# Substitutions in an antibody Fv directed at an EfeO-type cupredoxin-like domain

The target is an EfeO-type cupredoxin-like domain-containing protein from Azospirillum.

Target sequence: MSAAASPTLAGDDPSFIIEFNDGTMSPQRLEVPADTRFELRLVNKGRTPAEFESLPLRKEKVLAPESESFMVIKGLDPGEYPFFDDFHPEAPPAVLVAK

Starting Fv, numbered sequentially along each chain: VH: QVQLQQPGAELVKPGASVKLSCKASGYTSTDIYIHWVKQRPGHGLEWIGEIYLPKITTNYNEKIQKKATLTADKSSSTAFMQLSSLTSEDSAVYYCARGGARGYFDVWGAGTTVTVSS VL: DILLTQSPAILSVSPGERVSFSCRASQSIDDKLHWYQQRTNGSPRLLIKYVSYSLSGIPSRFSGSGSGTDFTLSINSVESEDIANYYCQQSLDMPLTFGSGTKLEIK

Computed backbone of the complex, before any changes:
Amino acid sequence: MSAAASPTLAGDDPSFIIEFNDGTMSPQRLEVPADTRFELRLVNKGRTPAEFESLPLRKEKVLAPESESFMVIKGLDPGEYPFFDDFHPEAPPAVLVAK
Amino acid sequence: QVQLQQPGAELVKPGASVKLSCKASGYTSTDIYIHWVKQRPGHGLEWIGEIYLPKITTNYNEKIQKKATLTADKSSSTAFMQLSSLTSEDSAVYYCARGGARGYFDVWGAGTTVTVSS
Amino acid sequence: DILLTQSPAILSVSPGERVSFSCRASQSIDDKLHWYQQRTNGSPRLLIKYVSYSLSGIPSRFSGSGSGTDFTLSINSVESEDIANYYCQQSLDMPLTFGSGTKLEIK
Repeated sequence: MSAAASPTLAGDDPSFIIEFNDGTMSPQRLEVPADTRFELRLVNKGRTPAEFESLPLRKEKVLAPESESFMVIKGLDPGEYPFFDDFHPEAPPAVLVAK
Repeated sequence: QVQLQQPGAELVKPGASVKLSCKASGYTSTDIYIHWVKQRPGHGLEWIGEIYLPKITTNYNEKIQKKATLTADKSSSTAFMQLSSLTSEDSAVYYCARGGARGYFDVWGAGTTVTVSS
Repeated sequence: DILLTQSPAILSVSPGERVSFSCRASQSIDDKLHWYQQRTNGSPRLLIKYVSYSLSGIPSRFSGSGSGTDFTLSINSVESEDIANYYCQQSLDMPLTFGSGTKLEIK
């Protein structure tokens, strides 16, 4: 599995990592560039399914145990974009912060 | 956990309008999609539309004749569906449901039975 | 609109038998297929999202499989509480659509 550090993409898109682990999400607050396309890597280190779900982004990705995936986010207006793991609904939500 | 509260029944005359409510409660924030689904007796389920409460933005099923107008009151976490120009074909159970980001329905209200009778 | 065809309309089985519900989409919907149970006089209940991911509290006897256009919900040992209508639903594209349902009866 990939390390926690974000590798720089070949080409132009910056890349950021969100880790899931059986009801925890890290980081709880992730800064991303506003008005800029970027890649979001989703890593499930847990033994249960996890999910990146964000209603304001209208994005959702389910992650099998011990798996990873990615999505490309087109430029976001500046602001905060909450997300949560619907397989662990009692966990506190996290946030993407576009600046 | 989110719960959706709907009134049980409405009896209306043909040609009238009715406004159905769906109150979200529990650990809910205003960050919610509320969907409306129609079920006629002995029939399946038909998606009517959705409303995103934070922005009060709506999408409707364009396949069917528009009978519904969706609104919401963010301060009370309540969504509304007004059905207009009612006919006997509008007699149904109308459910509200919470949608995920991609439109599956993980929480459902108990439904409101609308009966249109002459 | 994406049509979902469920077959058969009625399944009659004995307690303890394995049963499978079929849902076929009119076009590929990737993994955007979800399954619901609705008991008589009840609201629909989401059983499985994204083909195979069971919701919390759903009995392990329920499972889902498939991809693209052909999807299956299975109950590996039917119990009397499973008497209900079962619906598939797609979320690839609007309008969101449901299948016509399959009624499960216990002999």

Every structure and binding outcome described here is predicted by computation rather than measured.

## 1. Light K49F

Grafting light K49F onto the starting design is predicted to loosen its grip on the target. Light K49, a framework residue, forms salt bridges with target E51 and D86 and rests against target F87. The mutant has no reliable bound pose. Phenylalanine might suit an aromatic neighbour, but it cannot pair with carboxylates, so the lost charge is the likely cause. The starting design remains the running best.

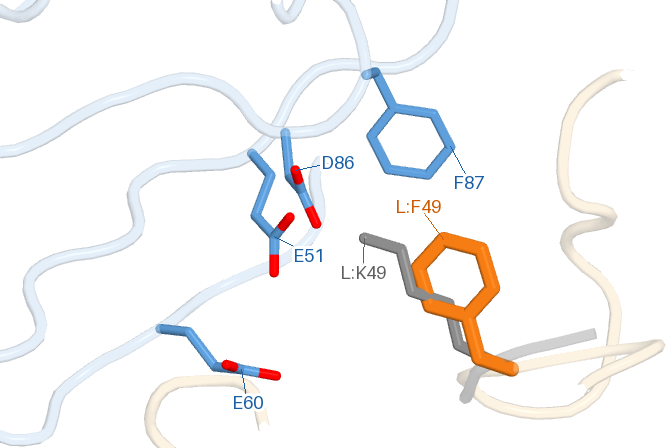
Light K49F near target E51, E60, D86 and F87, with the old side chain gray, the new one orange and the target residues blue. Only one of the repeated predictions is pictured each time, with dashes for its possible hydrogen bonds; some don't hold up in repeat predictions, and the text doesn't count them.

## 2. Heavy I32F and D106F

If heavy I32F and D106F are engineered into this binder, the target is expected to find it a far looser partner. Heavy I32 in CDR-H1 only grazes target L55, while heavy D106 in CDR-H3 lies near the like charge of target D86. The double mutant cannot be placed with confidence. Either ring may be too bulky for its site, but their effects cannot be separated. Neither is kept.

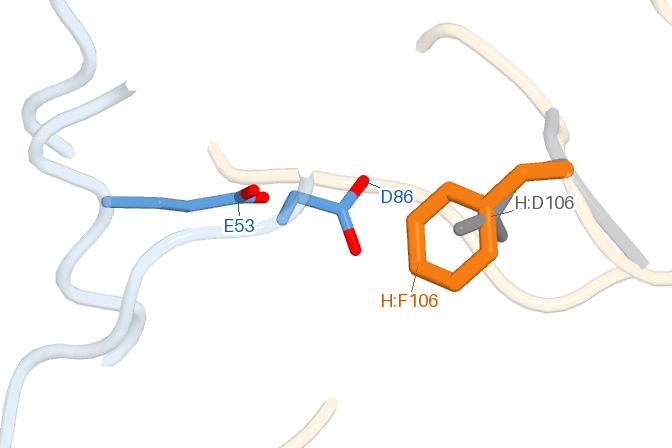
Heavy D106F, laid onto the earlier design's pose, with target E53 and D86.

## 3. Heavy I32L

Heavy I32L on the target: a probable wash, by prediction. Leucine brushes target L55 as lightly as isoleucine does. The two side chains match in size and hydrophobicity, and moving a branch at so marginal a contact appears to matter little. The running best keeps isoleucine.

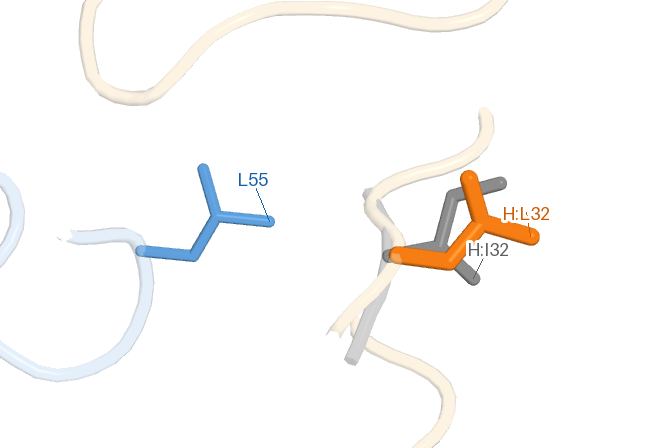
Heavy I32L beside target L55.

## 4. Heavy A101Q

Heavy A101Q seems to diminish predicted affinity sharply. Heavy A101 in CDR-H3 hydrogen-bonds through its backbone to target E53 and R58, and nestles among target E53, L55, R58 and E60. With glutamine, no dependable complex emerges. A methyl group probably fits where a longer side chain would push the loop away and break its backbone bonds. Alanine stays.

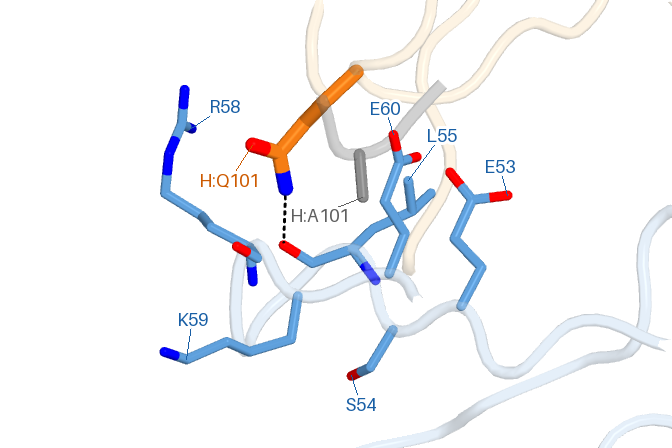
Heavy A101Q among target E53, S54, L55, R58, K59 and E60.

## 5. Heavy D106N

Grafting heavy D106N onto the running best improves its modelled grip on the target. The aspartate holds a negative charge close to target D86, whereas asparagine makes a hydrogen bond to that residue. An amide keeps nearly the same shape while shedding the charge and supplying a donor, which plausibly accounts for the gain in this setting. This mutant becomes the running best.

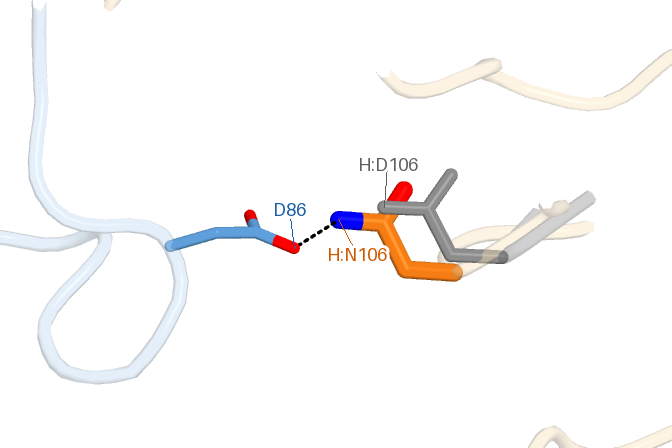
Heavy D106N beside target D86.

## 6. Heavy G100R

If heavy G100R is engineered into this binder, the target is predicted to find it a looser partner. Heavy G100 in CDR-H3 only skims target E53, L55, R58 and E60. Arginine adds salt bridges to target E53 and D86, and heavy A101 gains contact with target L55.

However, heavy A101 loses its backbone hydrogen bond to target R58 and its packing against target E60, and heavy Y104 loses its hydrogen bond to target E51. The disturbance to the neighbours apparently outweighs the new ion pairs here, and the substitution is dropped.

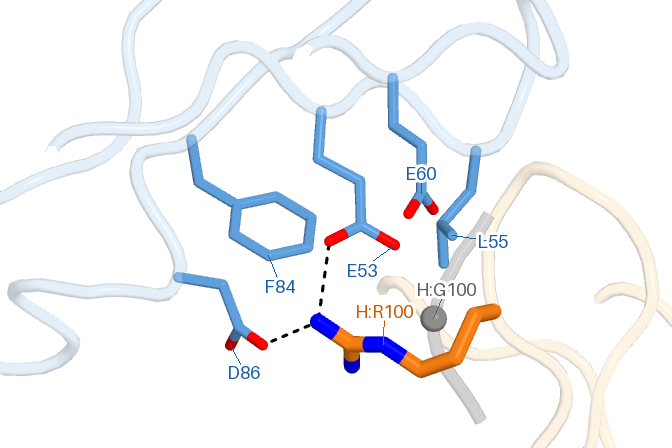
Heavy G100R with target E53, L55, E60, F84 and D86.

## 7. Heavy G99R

Heavy G99R on the target: probable severe impairment, as computed. Heavy G99 in CDR-H3 has only a glancing contact with target L55, and the mutant yields no trustworthy pose. So faint a contact does not explain the loss. The loop may need glycine's small size or backbone freedom to take its shape. The running best is unchanged.

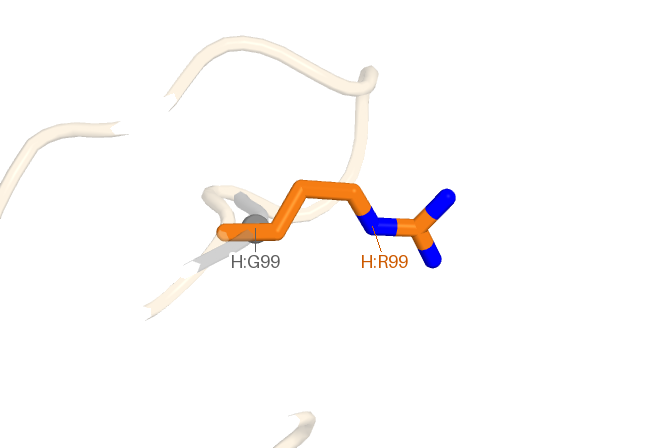
Heavy G99R, with no target residue close enough to be drawn.

## 8. Heavy Y52I

Heavy Y52I seems to diminish modelled affinity greatly. Heavy Y52 in CDR-H2 lies against target L55, and with isoleucine the binding mode becomes uncertain. Hydrophobicity alone appears insufficient: a broad, flat ring can probably cover the leucine in a way that a shorter, β-branched side chain cannot. Tyrosine is retained.

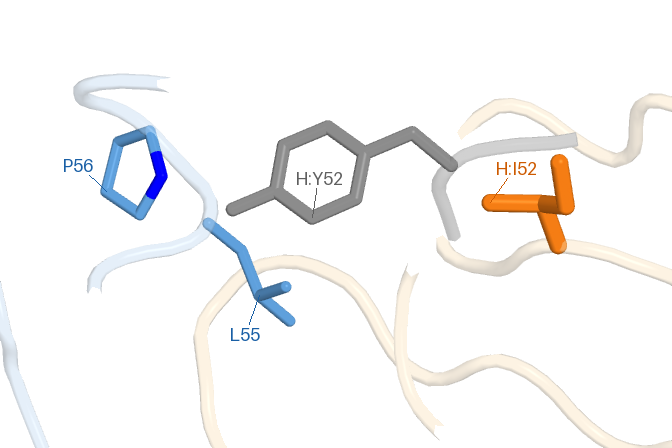
Heavy Y52I beside target L55 and P56.

## 9. Heavy G99D

Grafting heavy G99D onto the running best is predicted to loosen its grip severely. Glycine scarcely meets target L55, yet the aspartate mutant has no credible bound arrangement. An added acid could be unwelcome on this acidic surface, but arginine also fares badly here, so crowding or backbone strain is a likelier common cause than charge. Glycine stays.

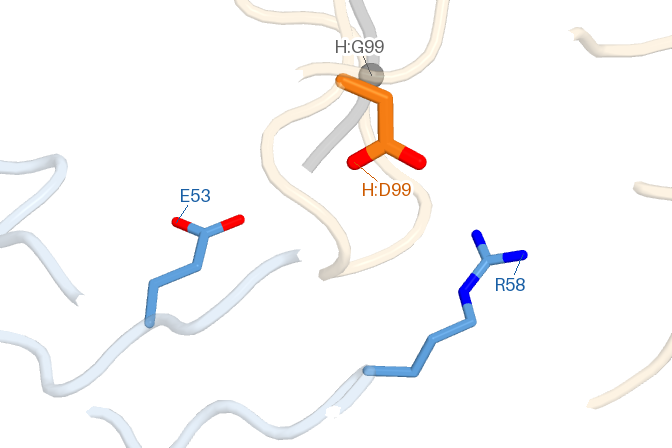
Heavy G99D, laid onto the earlier design's pose, with target E53 and R58.

## 10. Heavy Y33L

If heavy Y33L is engineered into this binder, the target is expected to find it a looser partner. Heavy Y33 in CDR-H1 presses against target L55 and R58, and hydrogen-bonds to that arginine and to the leucine's backbone. Heavy L33 preserves only the packing against target L55, and heavy A101 also loses its backbone bond to target R58. Tyrosine's combination of ring and hydroxyl seems suited to this partly nonpolar, partly polar patch, and it is kept.

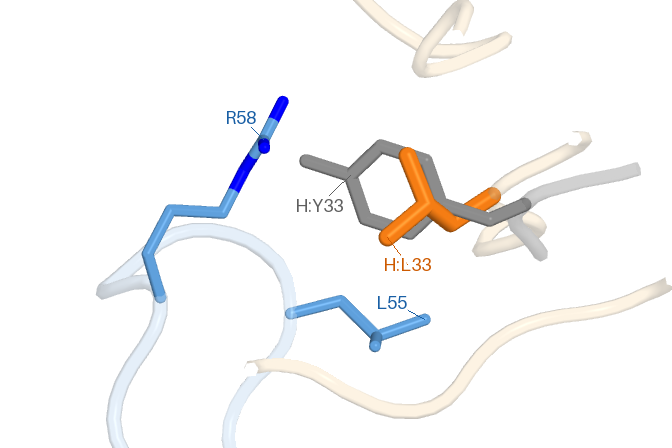
Heavy Y33L beside target L55 and R58.

## 11. Heavy A101R and light Y53F

Heavy A101R with light Y53F on the target: probable severe impairment, by prediction. In the running best, heavy A101 makes backbone bonds to target E53 and R58 and fits against both, along with target K59 and E60. Light Y53 in CDR-L2 covers target P49, V62 and F87. The mutant cannot be positioned reliably.

Suspicion falls on the arginine, since glutamine alone is damaging at that site and phenylalanine preserves the light-chain ring, but the pair does not isolate either effect. Both substitutions are discarded.

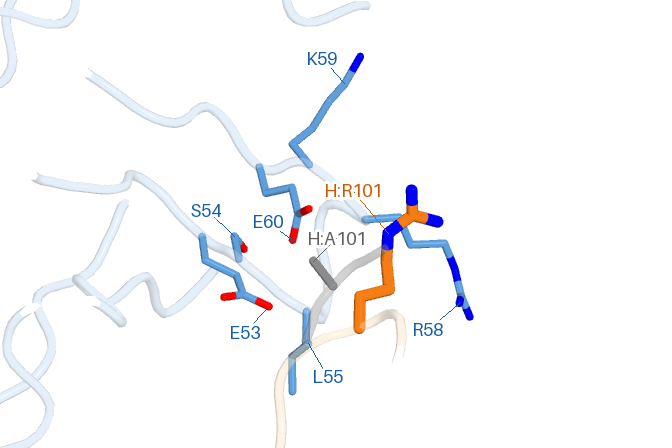
Heavy A101R among target E53, S54, L55, R58, K59 and E60.

## 12. Heavy G99S

Heavy G99S seems to diminish computed affinity steeply. Again the glycine's slight touch on target L55 offers no explanation, and the mutant's pose is unresolved. Serine is small and neutral, so its failure alongside arginine and aspartate strengthens the inference that CDR-H3 needs glycine itself here. The running best stands.

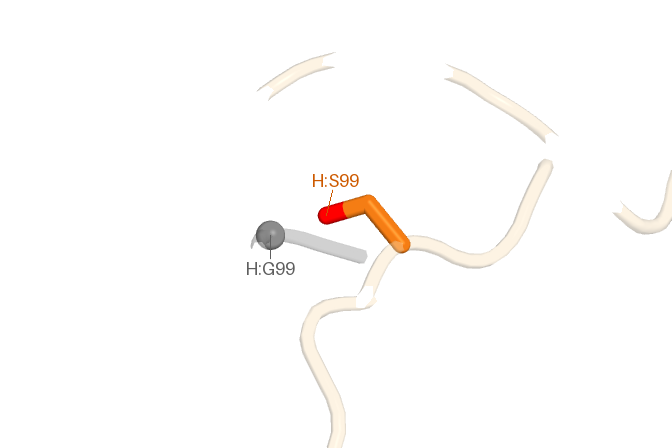
Heavy G99S, with no target residue near enough to appear.

## 13. Heavy G100D and light Y50L

Grafting heavy G100D and light Y50L onto the running best greatly loosens its modelled grip. Heavy G100 lightly touches target E53, L55, R58 and E60. Light Y50 in CDR-L2 hydrogen-bonds to target E60 and leans on target E60 and V62. No convincing complex is found for the mutant. Aspartate may be repelled by the nearby glutamates, and leucine lacks tyrosine's ring and hydroxyl. Either or both could be responsible, and neither is carried forward.

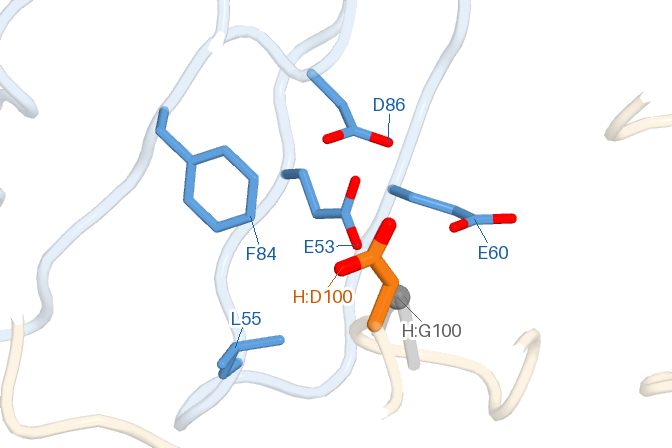
Heavy G100D with target E53, L55, E60, F84 and D86.

## 14. Heavy Y104R

If heavy Y104R is engineered into this binder, the target is predicted to find it a far tighter partner. Heavy Y104 in CDR-H3 hydrogen-bonds to target E51, E53 and D86. Arginine turns these into salt bridges and adds another to target E60. Its guanidinium group offers positive charge and donors facing several directions, which probably suits clustered carboxylates much better than a neutral hydroxyl does.

The surroundings adjust as well. Light K49 gains a hydrogen bond to the backbone of target D86, light Y50 gains one to target E51, and heavy A101 trades packing against target E60 for target L55. The mutant, which also carries heavy D106N, becomes the running best.

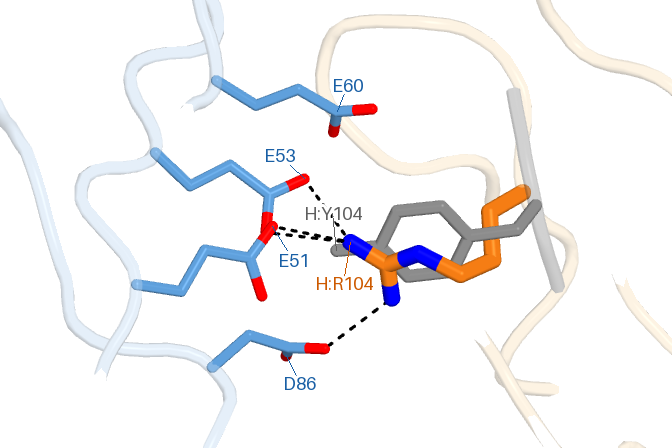
Heavy Y104R among target E51, E53, E60 and D86.

## 15. Heavy T28K and N106D

Heavy T28K with N106D on the target: probable improvement, as computed. Heavy position 28 in CDR-H1 makes no lasting target contact as either threonine or lysine. Heavy N106D restores the starting aspartate, exchanging a hydrogen bond to target D86 for a like charge beside it.

These contacts do not explain the gain. Heavy R104 may now offset the repulsion, and the lysine may attract the acidic site from a distance, but neither substitution can be credited alone. Both enter the running best.

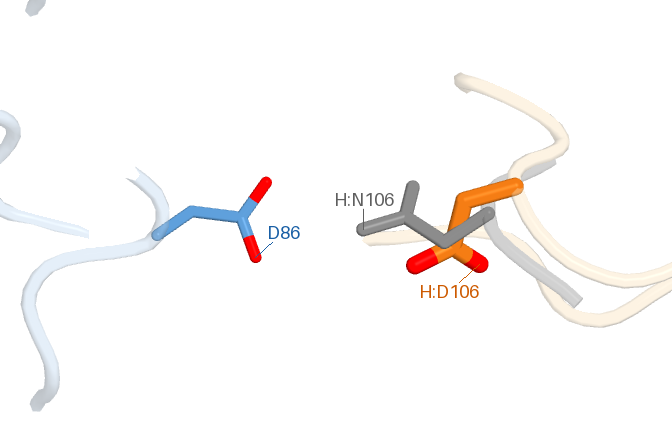
Heavy N106D beside target D86.

## 16. Heavy G100R in a new background

Heavy G100R now seems to leave predicted affinity about intact. Where glycine grazes target E53, L55 and R58, arginine lies against target E53 and F84 and forms a salt bridge with target D86. Light K49 gains a salt bridge to target E51 but loses its bond to the backbone of target D86, while light Y50 loses both its hydrogen bond and its packing with target E51.

As in mutant 6, the arginine's contacts come at the expense of others, though here the exchange appears even. The running best keeps glycine.

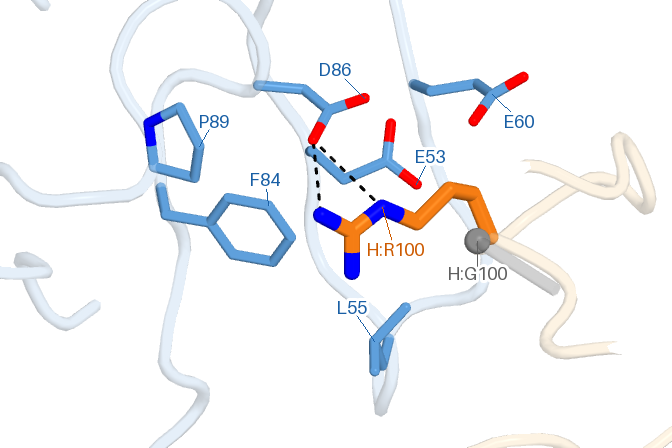
Heavy G100R with target E53, L55, E60, F84, D86 and P89.

## The final design

The best design overall is mutant 15. It differs from the start by heavy T28K and Y104R, since heavy position 106 has returned to aspartate. Its interface is modelled with confidence, and it is predicted to bind far better than the starting Fv.

Final sequence: VH: QVQLQQPGAELVKPGASVKLSCKASGYKSTDIYIHWVKQRPGHGLEWIGEIYLPKITTNYNEKIQKKATLTADKSSSTAFMQLSSLTSEDSAVYYCARGGARGRFDVWGAGTTVTVSS VL: DILLTQSPAILSVSPGERVSFSCRASQSIDDKLHWYQQRTNGSPRLLIKYVSYSLSGIPSRFSGSGSGTDFTLSINSVESEDIANYYCQQSLDMPLTFGSGTKLEIK

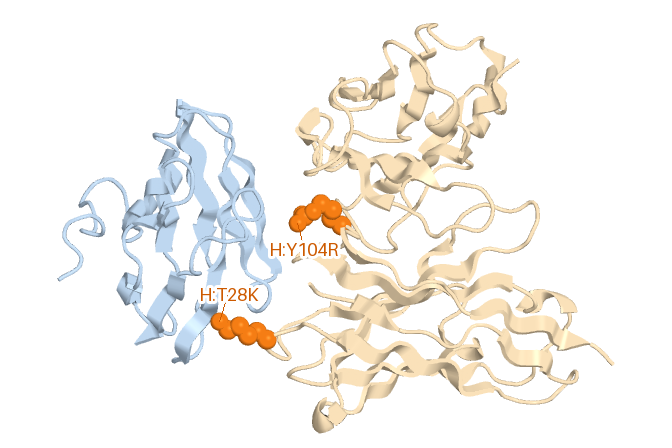
The whole final complex, with the target pale blue, the binder pale orange and the side chains of heavy K28 and R104 as orange spheres.

## What the target wants from a binder

The predictions favor well-placed positive charge against target E51, E53, E60 and D86. Arginine at heavy 104 reaches this whole cluster, and lysine at light 49 supports it at target D86. Placement matters, since arginine at heavy 100 displaces other contacts and brings no net gain. At heavy 106, asparagine is favored alongside heavy Y104, while aspartate is accommodated with heavy R104 and K28.

Around target L55, P56 and R58, the predictions favor tyrosines at heavy 33 and 52 over the aliphatic replacements tried. Heavy E50 pairs with target R58, heavy D31 meets target L55, and heavy R102 rests on target E60, though none of these is tested. Light Y50 bonds to target E51 and E60, and light Y53 covers target P49, V62 and F87. Both tyrosines seem worth keeping, although neither is varied alone.

Within CDR-H3, the predictions favor staying small, with glycine at heavy 99 and 100 and alanine at heavy 101, probably so that the backbone can approach target E53 and R58. They argue most strongly against adding a side chain at heavy 99, lengthening the one at heavy 101, or giving up the ring at heavy 52.